# A nanobody against an antibiotic biosynthesis monooxygenase

This site on an antibiotic biosynthesis monooxygenase from Actinomycetota posed a mixed chemical problem: greasy helical side chains lay beside a strand offering backbone hydrogen bonds, with charged residues around them. Structures and binding effects here are model predictions, so experiments might show something different.

Target: MTVVLAVTWVAREGEGDAVAALLRQLMPLSRAEPGCLQYDAHRDPEEPNTFFLFERYADDDALDAHSGSDYFRELVLGQALPLLASRQRTTLTPLT

Starting nanobody: EVQLVESGGGLVQAGGSLRLSCVASGITIRRNAMAWYRQPPGNERDWVATIYKDYIYLADSVKGRFTVSRDNAKNTLYLQMNSLEPEDTATYYCWDADNNIWGQGTLVTVSS

Structure prediction before any mutation:
């Protein structure tokens, strides 16, 4: 039911600050979605091109609403992805 | 297992066209953010295009000349390259941005 994602972004050399700025825009937009329960982005202090995102959505429809939004299209697909060397998205199950 | 395999590269004269294919196996790419990158000889890998659902983004250097598409029934990503220029010479890679999977690449050489 709840969708839990762990996402790692690694910026291309020299692009770390640009990626950080994009994530700063994405956090409030994502958190404003009714179905987005959590959206937290982190920057690795020892590897400043590496970022970790922890995301939780109410269900699959909520995740689809996030990935289908105009701002996801513009900020993630149009701006962030060209600046990344790698991106990994992992679906997780909470331990009880 | 899971892999992406590019094909369709080759030698072409400037002004010509090529269509690259990226066939996915072991995964379904229909809902994934997929991308094309290229690595010119002696240079770093550069972004070319991204497709997610029906949303498409192209690098400025290829707008108007390249298009990207996907055939979900064949689990295949395409890059149509028109009006090719010598600076388009590179190894072209397919990338699954959700799973961080790269293909092995296909070489495109554009002669003047």
């Amino acid at each position: 039911m709840t969708v839990v994602l762990a996402v790692t972004w690694v910026a291309r050399e020299g692009e770390g600050d640009a990626v950080a700025a994009l994530l700063r825009q994405l956090m409030p937009l994502s958190r404003a979605e009714p179905g987005c329960l959590q959206y937290d982005a982190h920057r690795d202090p020892e590897e400043p091109n590496t970022f970790f995102l922890f995301e939780r959505y109410a269900d699959d429809d909520a995740l689809d609403a996030h990935s289908g939004s105009d701002y996801f299209r513009e900020l993630v697909l149009g701006q962030a992805l060209p600046l990344l060397a790698s991106r990994q998205r992992t679906t997780l199950t909470p331990l009880t | 297992e899971v892999q992406l395999v590019e094909s369709g590269g080759g030698l072409v004269q400037a002004g010509g066209s090529l269509r690259l294919s990226c066939v996915a196996s072991g995964i379904t790419i229909r809902r994934n953010a997929m991308a094309w990158y290229r690595q010119p000889p002696g240079n770093e890998r550069d972004w070319v295009a991204t497709i997610y659902k029906d949303y498409i983004y192209l690098a400025d250097s290829v707008k108007g000349r390249f298009t990207v598409s996907r055939d979900n029934a064949k689990n295949t990503l395409y890059l149509q390259m028109n009006s090719l220029e010598p600076e388009d010479t590179a190894t072209y890679y397919c990338w699954d941005a959700d799973n961080n999977i790269w293909g092995q690449g296909t070489l495109v050489t554009v002669s003047s």

Numbering is sequential along each chain, without an antibody scheme. All edits were to the binder, and each variant was compared with the baseline, the best design up to then.

## The helical face and the strand

The first variant combined Y57E and N100Y. Y57 in CDR2 had hydrogen-bonded to target R73 and touched L77 and G78, while N100 in CDR3 lay along target S86–Q88, pairing backbones with R87. In complex with the target, this was predicted to be a strongly affinity-reducing change. No reliable pose emerged to show which edit was responsible.

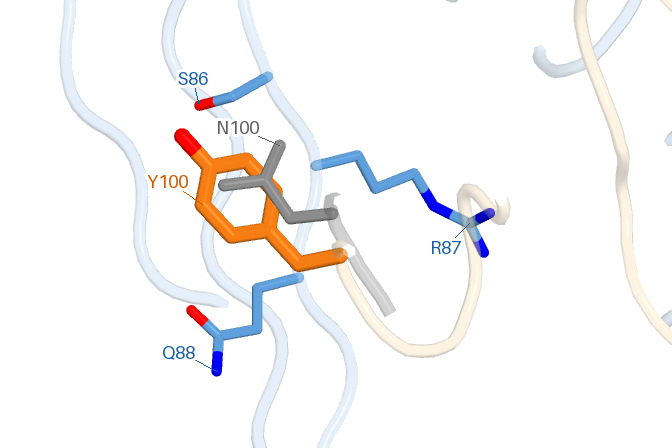
N100Y beside target S86, R87 and Q88, with the old side chain gray, the new one orange and target residues blue. Dashes in these pictures mark polar contacts in a single prediction; the text follows the consensus of the predictions, so the two can differ.

Next came R30S, A33I and Y52I. In CDR1, R30 had no lasting contact and A33 only grazed target L77 and L81; Y52 in CDR2 hydrogen-bonded to target S67 and touched F72 and L77. Basically, the edits pushed predicted binding upward, and became the baseline. I33 reached target F72 and L77, I52 kept only L77, and S30 stayed uninvolved. Better hydrophobic filling by I33 was plausible, though not isolated.

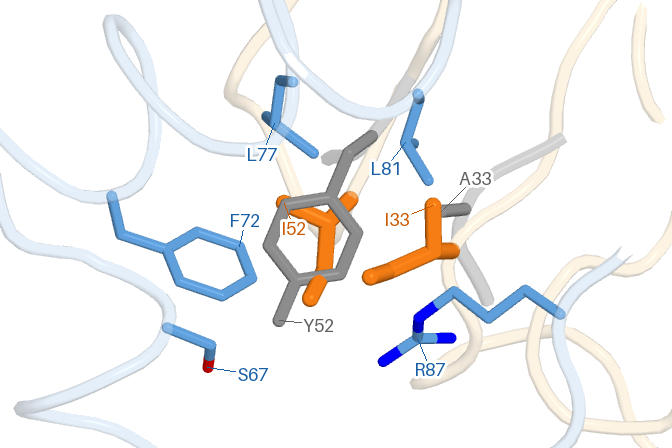
Y52I and A33I near target S67, F72, L77 and L81.

I52F then replaced an isoleucine that touched only target L77. The change increased the binder's predicted affinity and was kept. F52 contacted target S67, F72 and L77, suggesting that an aromatic ring covered this largely nonpolar patch better than a shorter, branched chain.

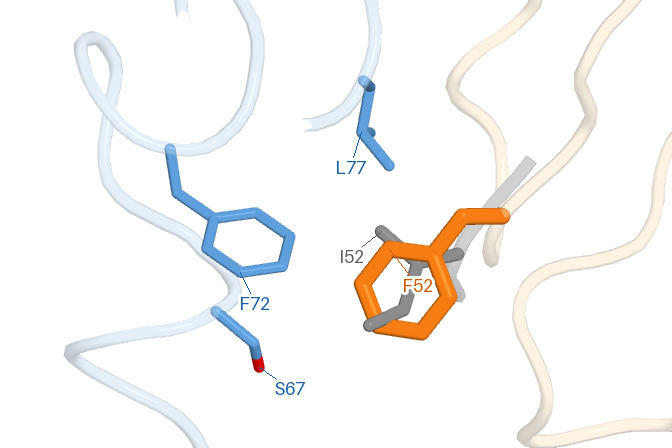
I52F with target S67, F72 and L77.

## CDR3 along the strand

D96W, A97I and D98M came together. D96 had no regular partner, A97 made a backbone hydrogen bond to target R87, and D98 formed a salt bridge with R87 and paired backbones with R89. The trio greatly weakened the modelled interaction, and no dependable pose remained. Added bulk or the lost charge pairing could have been responsible.

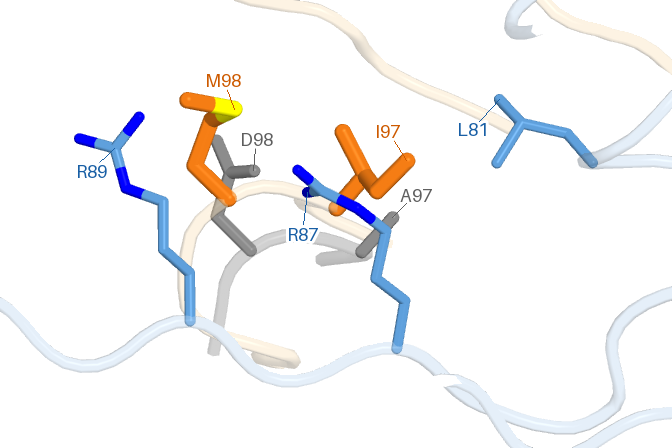
D98M and A97I near target L81, R87 and R89.

A97N alone changed the alanine whose backbone bonded to target R87. All told, this variant was predicted to bind much more weakly. It could not be placed with confidence. Asparagine can make the same backbone bond, so its larger, polar side chain probably fitted poorly.

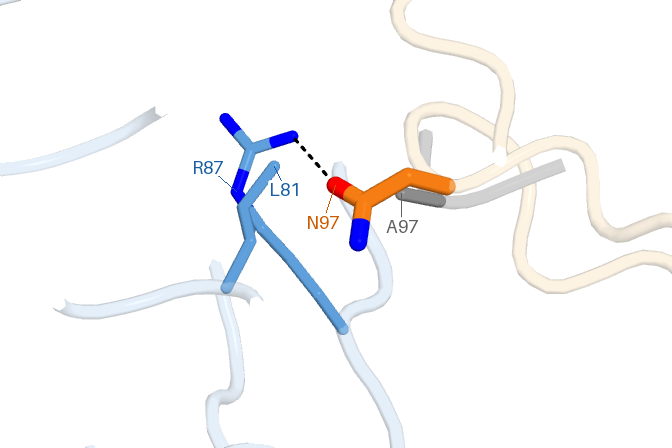
A97N beside target L81 and R87.

## CDR1 and CDR2 around the helices

R31L and K53R changed R31, which formed a salt bridge with target D64, and K53, which only brushed D64, S67 and G68. The pair was predicted to enhance affinity and was carried forward. L31 lost contact, while R53 took over the salt bridge, hydrogen-bonded to the D64 backbone and rested against S67. Arginine's branched, charged tip seemed well placed there.

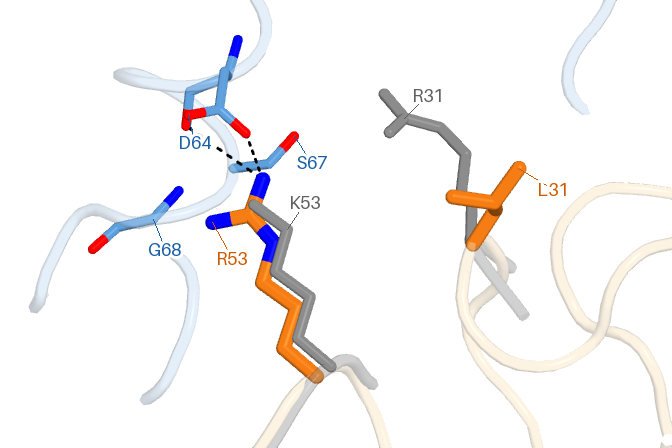
K53R and R31L near target D64, S67 and G68.

R53Y and Y55W replaced that arginine and a tyrosine that hydrogen-bonded to target R73 and touched L77. They pushed computed binding downward. Y53 held no lasting contact; W55 touched target G68, R73 and L77 without the hydrogen bond. Extra aromatic surface apparently could not repay the lost polar interactions.

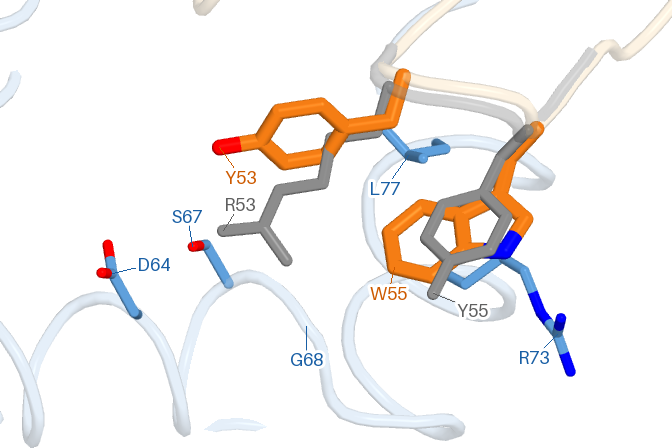
Y55W and R53Y with target D64, S67, G68, R73 and L77.

Y57F and A97L altered Y57, which hydrogen-bonded to the target's R73 backbone, and A97, which bonded to R87. Together they sharply decreased predicted affinity. F57 kept the ring contacts but lost the hydrogen bond. L97 kept its backbone bond and reached target L81, but binder T50 and W95 lost L81, hinting at crowding.

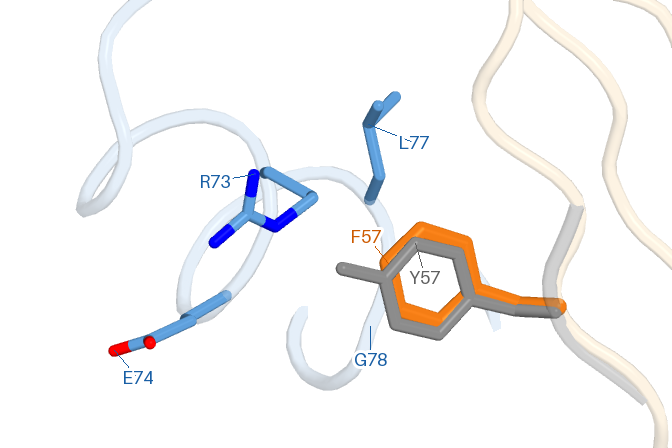
Y57F beside target R73, E74, L77 and G78.

Y57F returned with T28R and I29V, at CDR1 positions without lasting contacts. This combination left the modelled interaction essentially alone and was not kept. F57 again lay against target R73, L77 and G78, while R28 and V29 stayed uninvolved. The hydroxyl thus looked dispensable, pointing to A97L as the likelier problem in the previous variant.

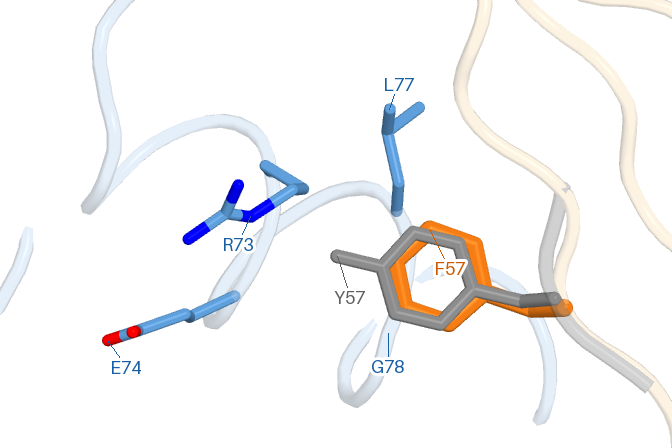
Y57F near target R73, E74, L77 and G78.

## The polar contacts

R53K, D98T and N100Q changed the residues facing target D64, R87 and S86–Q88, respectively. This variant was predicted to bind far more weakly and gave no trustworthy pose. Disturbing the helix and strand contacts together may have been too much.

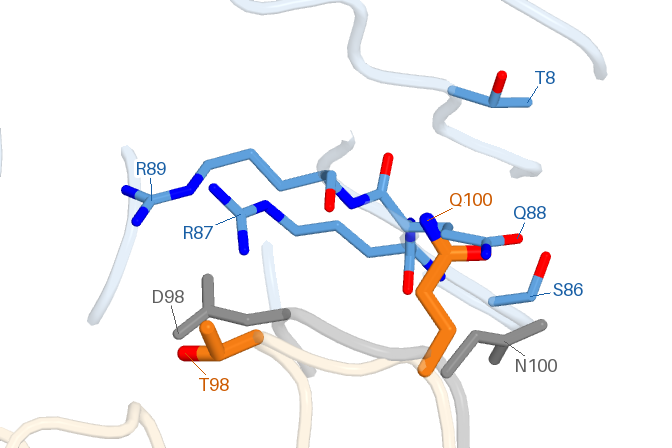
N100Q and D98T, laid onto the earlier design's pose, near target S86–R89.

## CDR2 and its neighbours

L58Y changed a residue with no persistent target contact. It was predicted to be roughly affinity-neutral, and the baseline stood. Y58 found no partner either, presumably lying too far away.

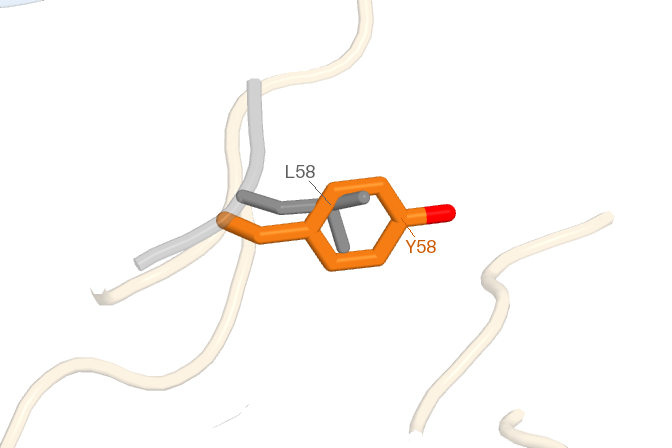
L58Y, with no target residue close enough to draw.

I29V, I56L and Y57G followed. Of the old residues, only Y57 engaged the target, at R73, L77 and G78. The set pushed predicted binding upward and became the baseline. None of the new residues held a lasting contact, so contacts did not explain the gain. Glycine might have eased the loop's conformation, but it was not tested alone.

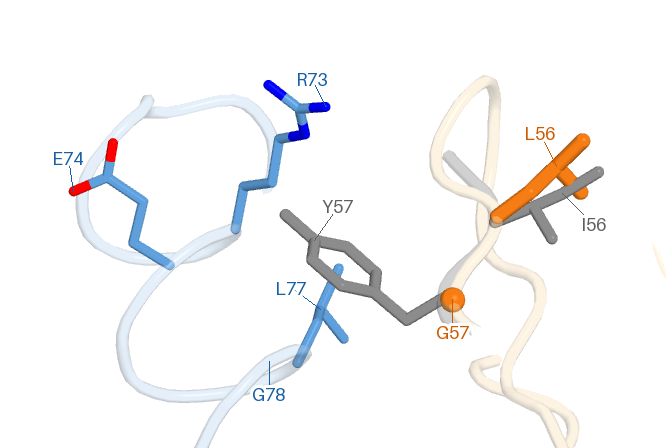
Y57G and I56L near target R73, E74, L77 and G78.

Y55G and D98E changed the ring against target R73 and L77 and the acid paired with R87. They greatly decreased computed affinity. G55 scarcely reached R73. E98 formed salt bridges with target R87 and R89, although binder N100 lost its packing against R87. The added charge pairing apparently could not offset the missing ring or a disturbed strand fit.

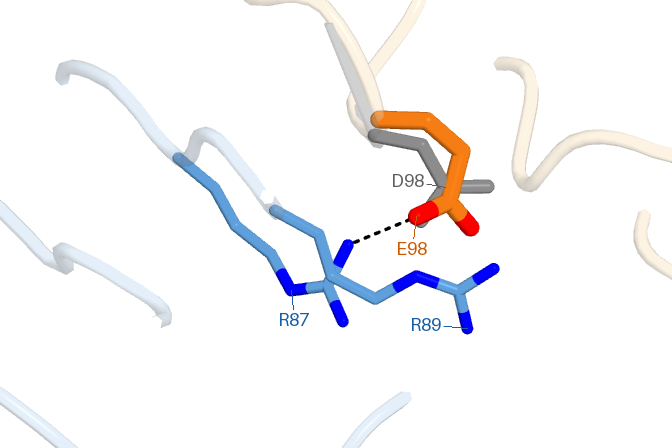
D98E with target R87 and R89.

## The hydrophobic patch and its borders

I33L, F52Q and D98N involved I33, against target F72, L77 and L81; F52, against S67, F72 and L77; and the D98 salt bridge. They markedly weakened the predicted interaction. L33 and Q52 both lost target F72, and N98 offered R87 a hydrogen bond in place of the salt bridge. Uncovering F72 and removing the charge were both plausible costs.

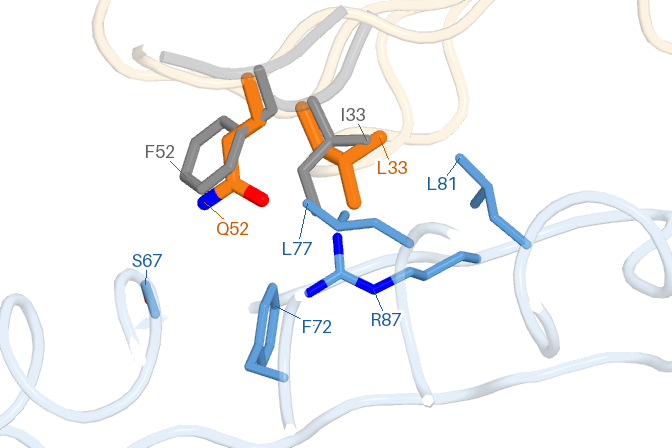
I33L and F52Q near target S67, F72, L77 and L81.

I33F, R53H and Y55D replaced residues touching the target's hydrophobic patch, D64 and R73, respectively. All told, the variant was expected to bind much more weakly. With no credible pose, crowding by F33 could not be distinguished from loss of the arginine or tyrosine.

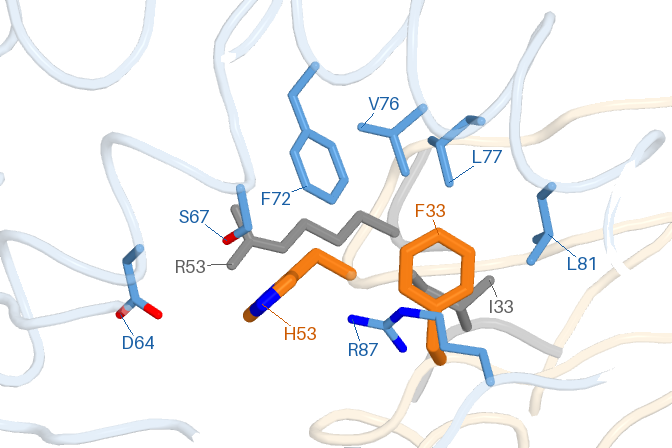
I33F and R53H near target D64, F72, L77 and L81.

I33T and Y55W changed side chains that both touched target L77. The pair was predicted to be strongly affinity-reducing. T33 only skimmed target L77, L81 and R87, while W55 kept R73 and L77 and added G78. The smaller, polar threonine probably underfilled the patch, though tryptophan may have contributed.

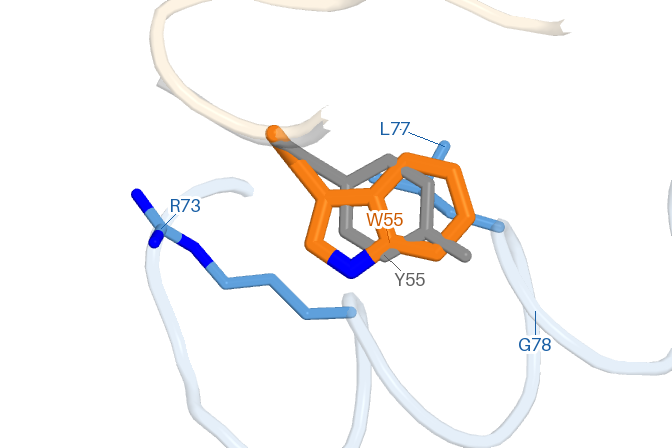
Y55W with target R73, L77 and G78.

I33L, Y55R and W95F altered those same positions and CDR3's W95, which lay against target L81, S86 and R87. They pushed predicted binding far downward. The pose shifted: L33 kept only target F72, F95 kept only L81, and R55 moved to D64. Framework R45 and D46 lost target R12, suggesting that the original side chains had helped orient the whole binder.

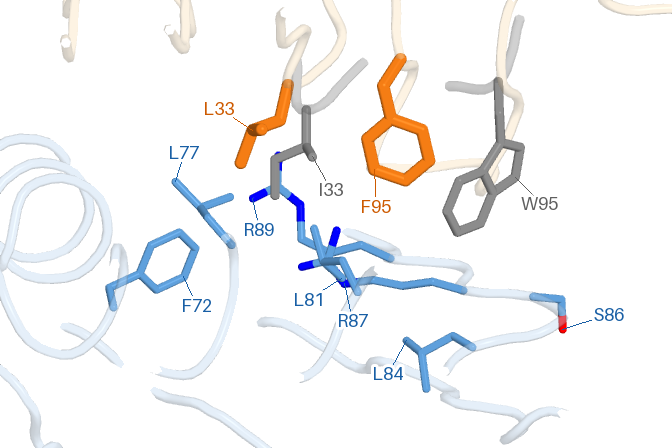
I33L and W95F near target F72, L77, L81, S86 and R87.

F52I, W95L and N100S shrank residues facing target F72, L81 and the strand, respectively. The changes greatly decreased modelled affinity and left no convincing pose. Lost packing was a likely cause, consistent with the earlier advantage of F52 over isoleucine.

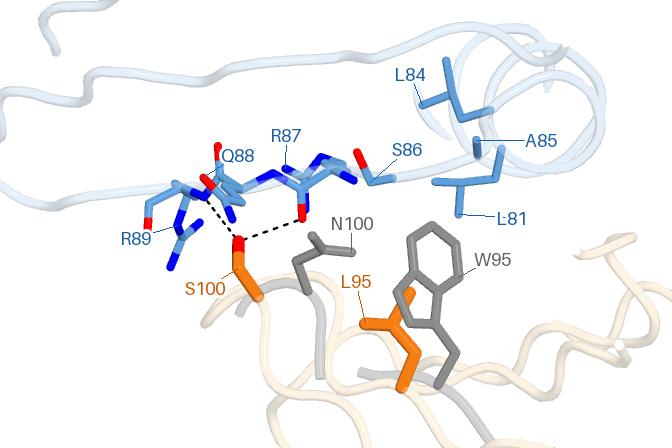
N100S and W95L near target L81 and L84–R89.

## What this target wants

The best design carried I29V, R30S, R31L, A33I, Y52F, K53R, I56L and Y57G. It was predicted to bind far better than the start, with a confidently modelled interface.

Final nanobody: EVQLVESGGGLVQAGGSLRLSCVASGITVSLNIMAWYRQPPGNERDWVATIFRDYLGLADSVKGRFTVSRDNAKNTLYLQMNSLEPEDTATYYCWDADNNIWGQGTLVTVSS

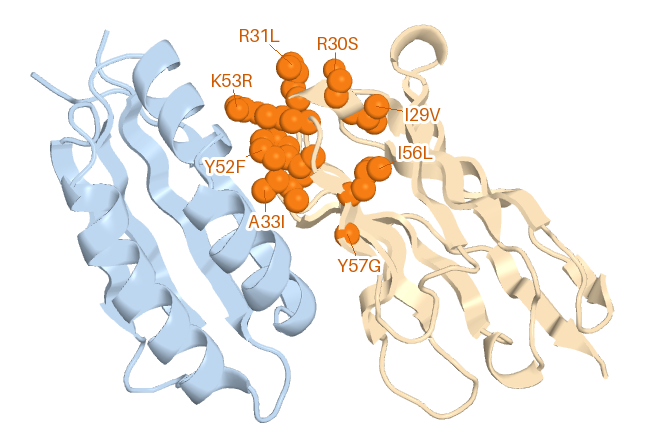
The final complex, with the target pale blue, the binder pale orange and side chains that differ from the start as orange spheres.

The predictions favored hydrophobic cover for target F72, L77 and L81, supplied by isoleucine at binder position 33 and phenylalanine at 52. Around it they favored arginine at 53 for target D64, tyrosine at 55 for R73 and L77, and tryptophan at 95 spanning L81 and the strand. Along that strand, they favored a small alanine at 97, aspartate at 98 and asparagine at 100, bonding to the backbones or side chains of target R87 and R89. The unedited framework also contributed, with Y37 at target L81, W47 at P82, and E44–D46 at R12.

Binder position 57 did not need its ring, and 58 tolerated a swap. The predictions argued against enlarging A97, stripping hydrophobic cover from target F72, or giving up the R53 and D98 charges. Most of those preferences came from combined edits; single edits directly supported only phenylalanine over isoleucine at 52 and alanine over asparagine at 97.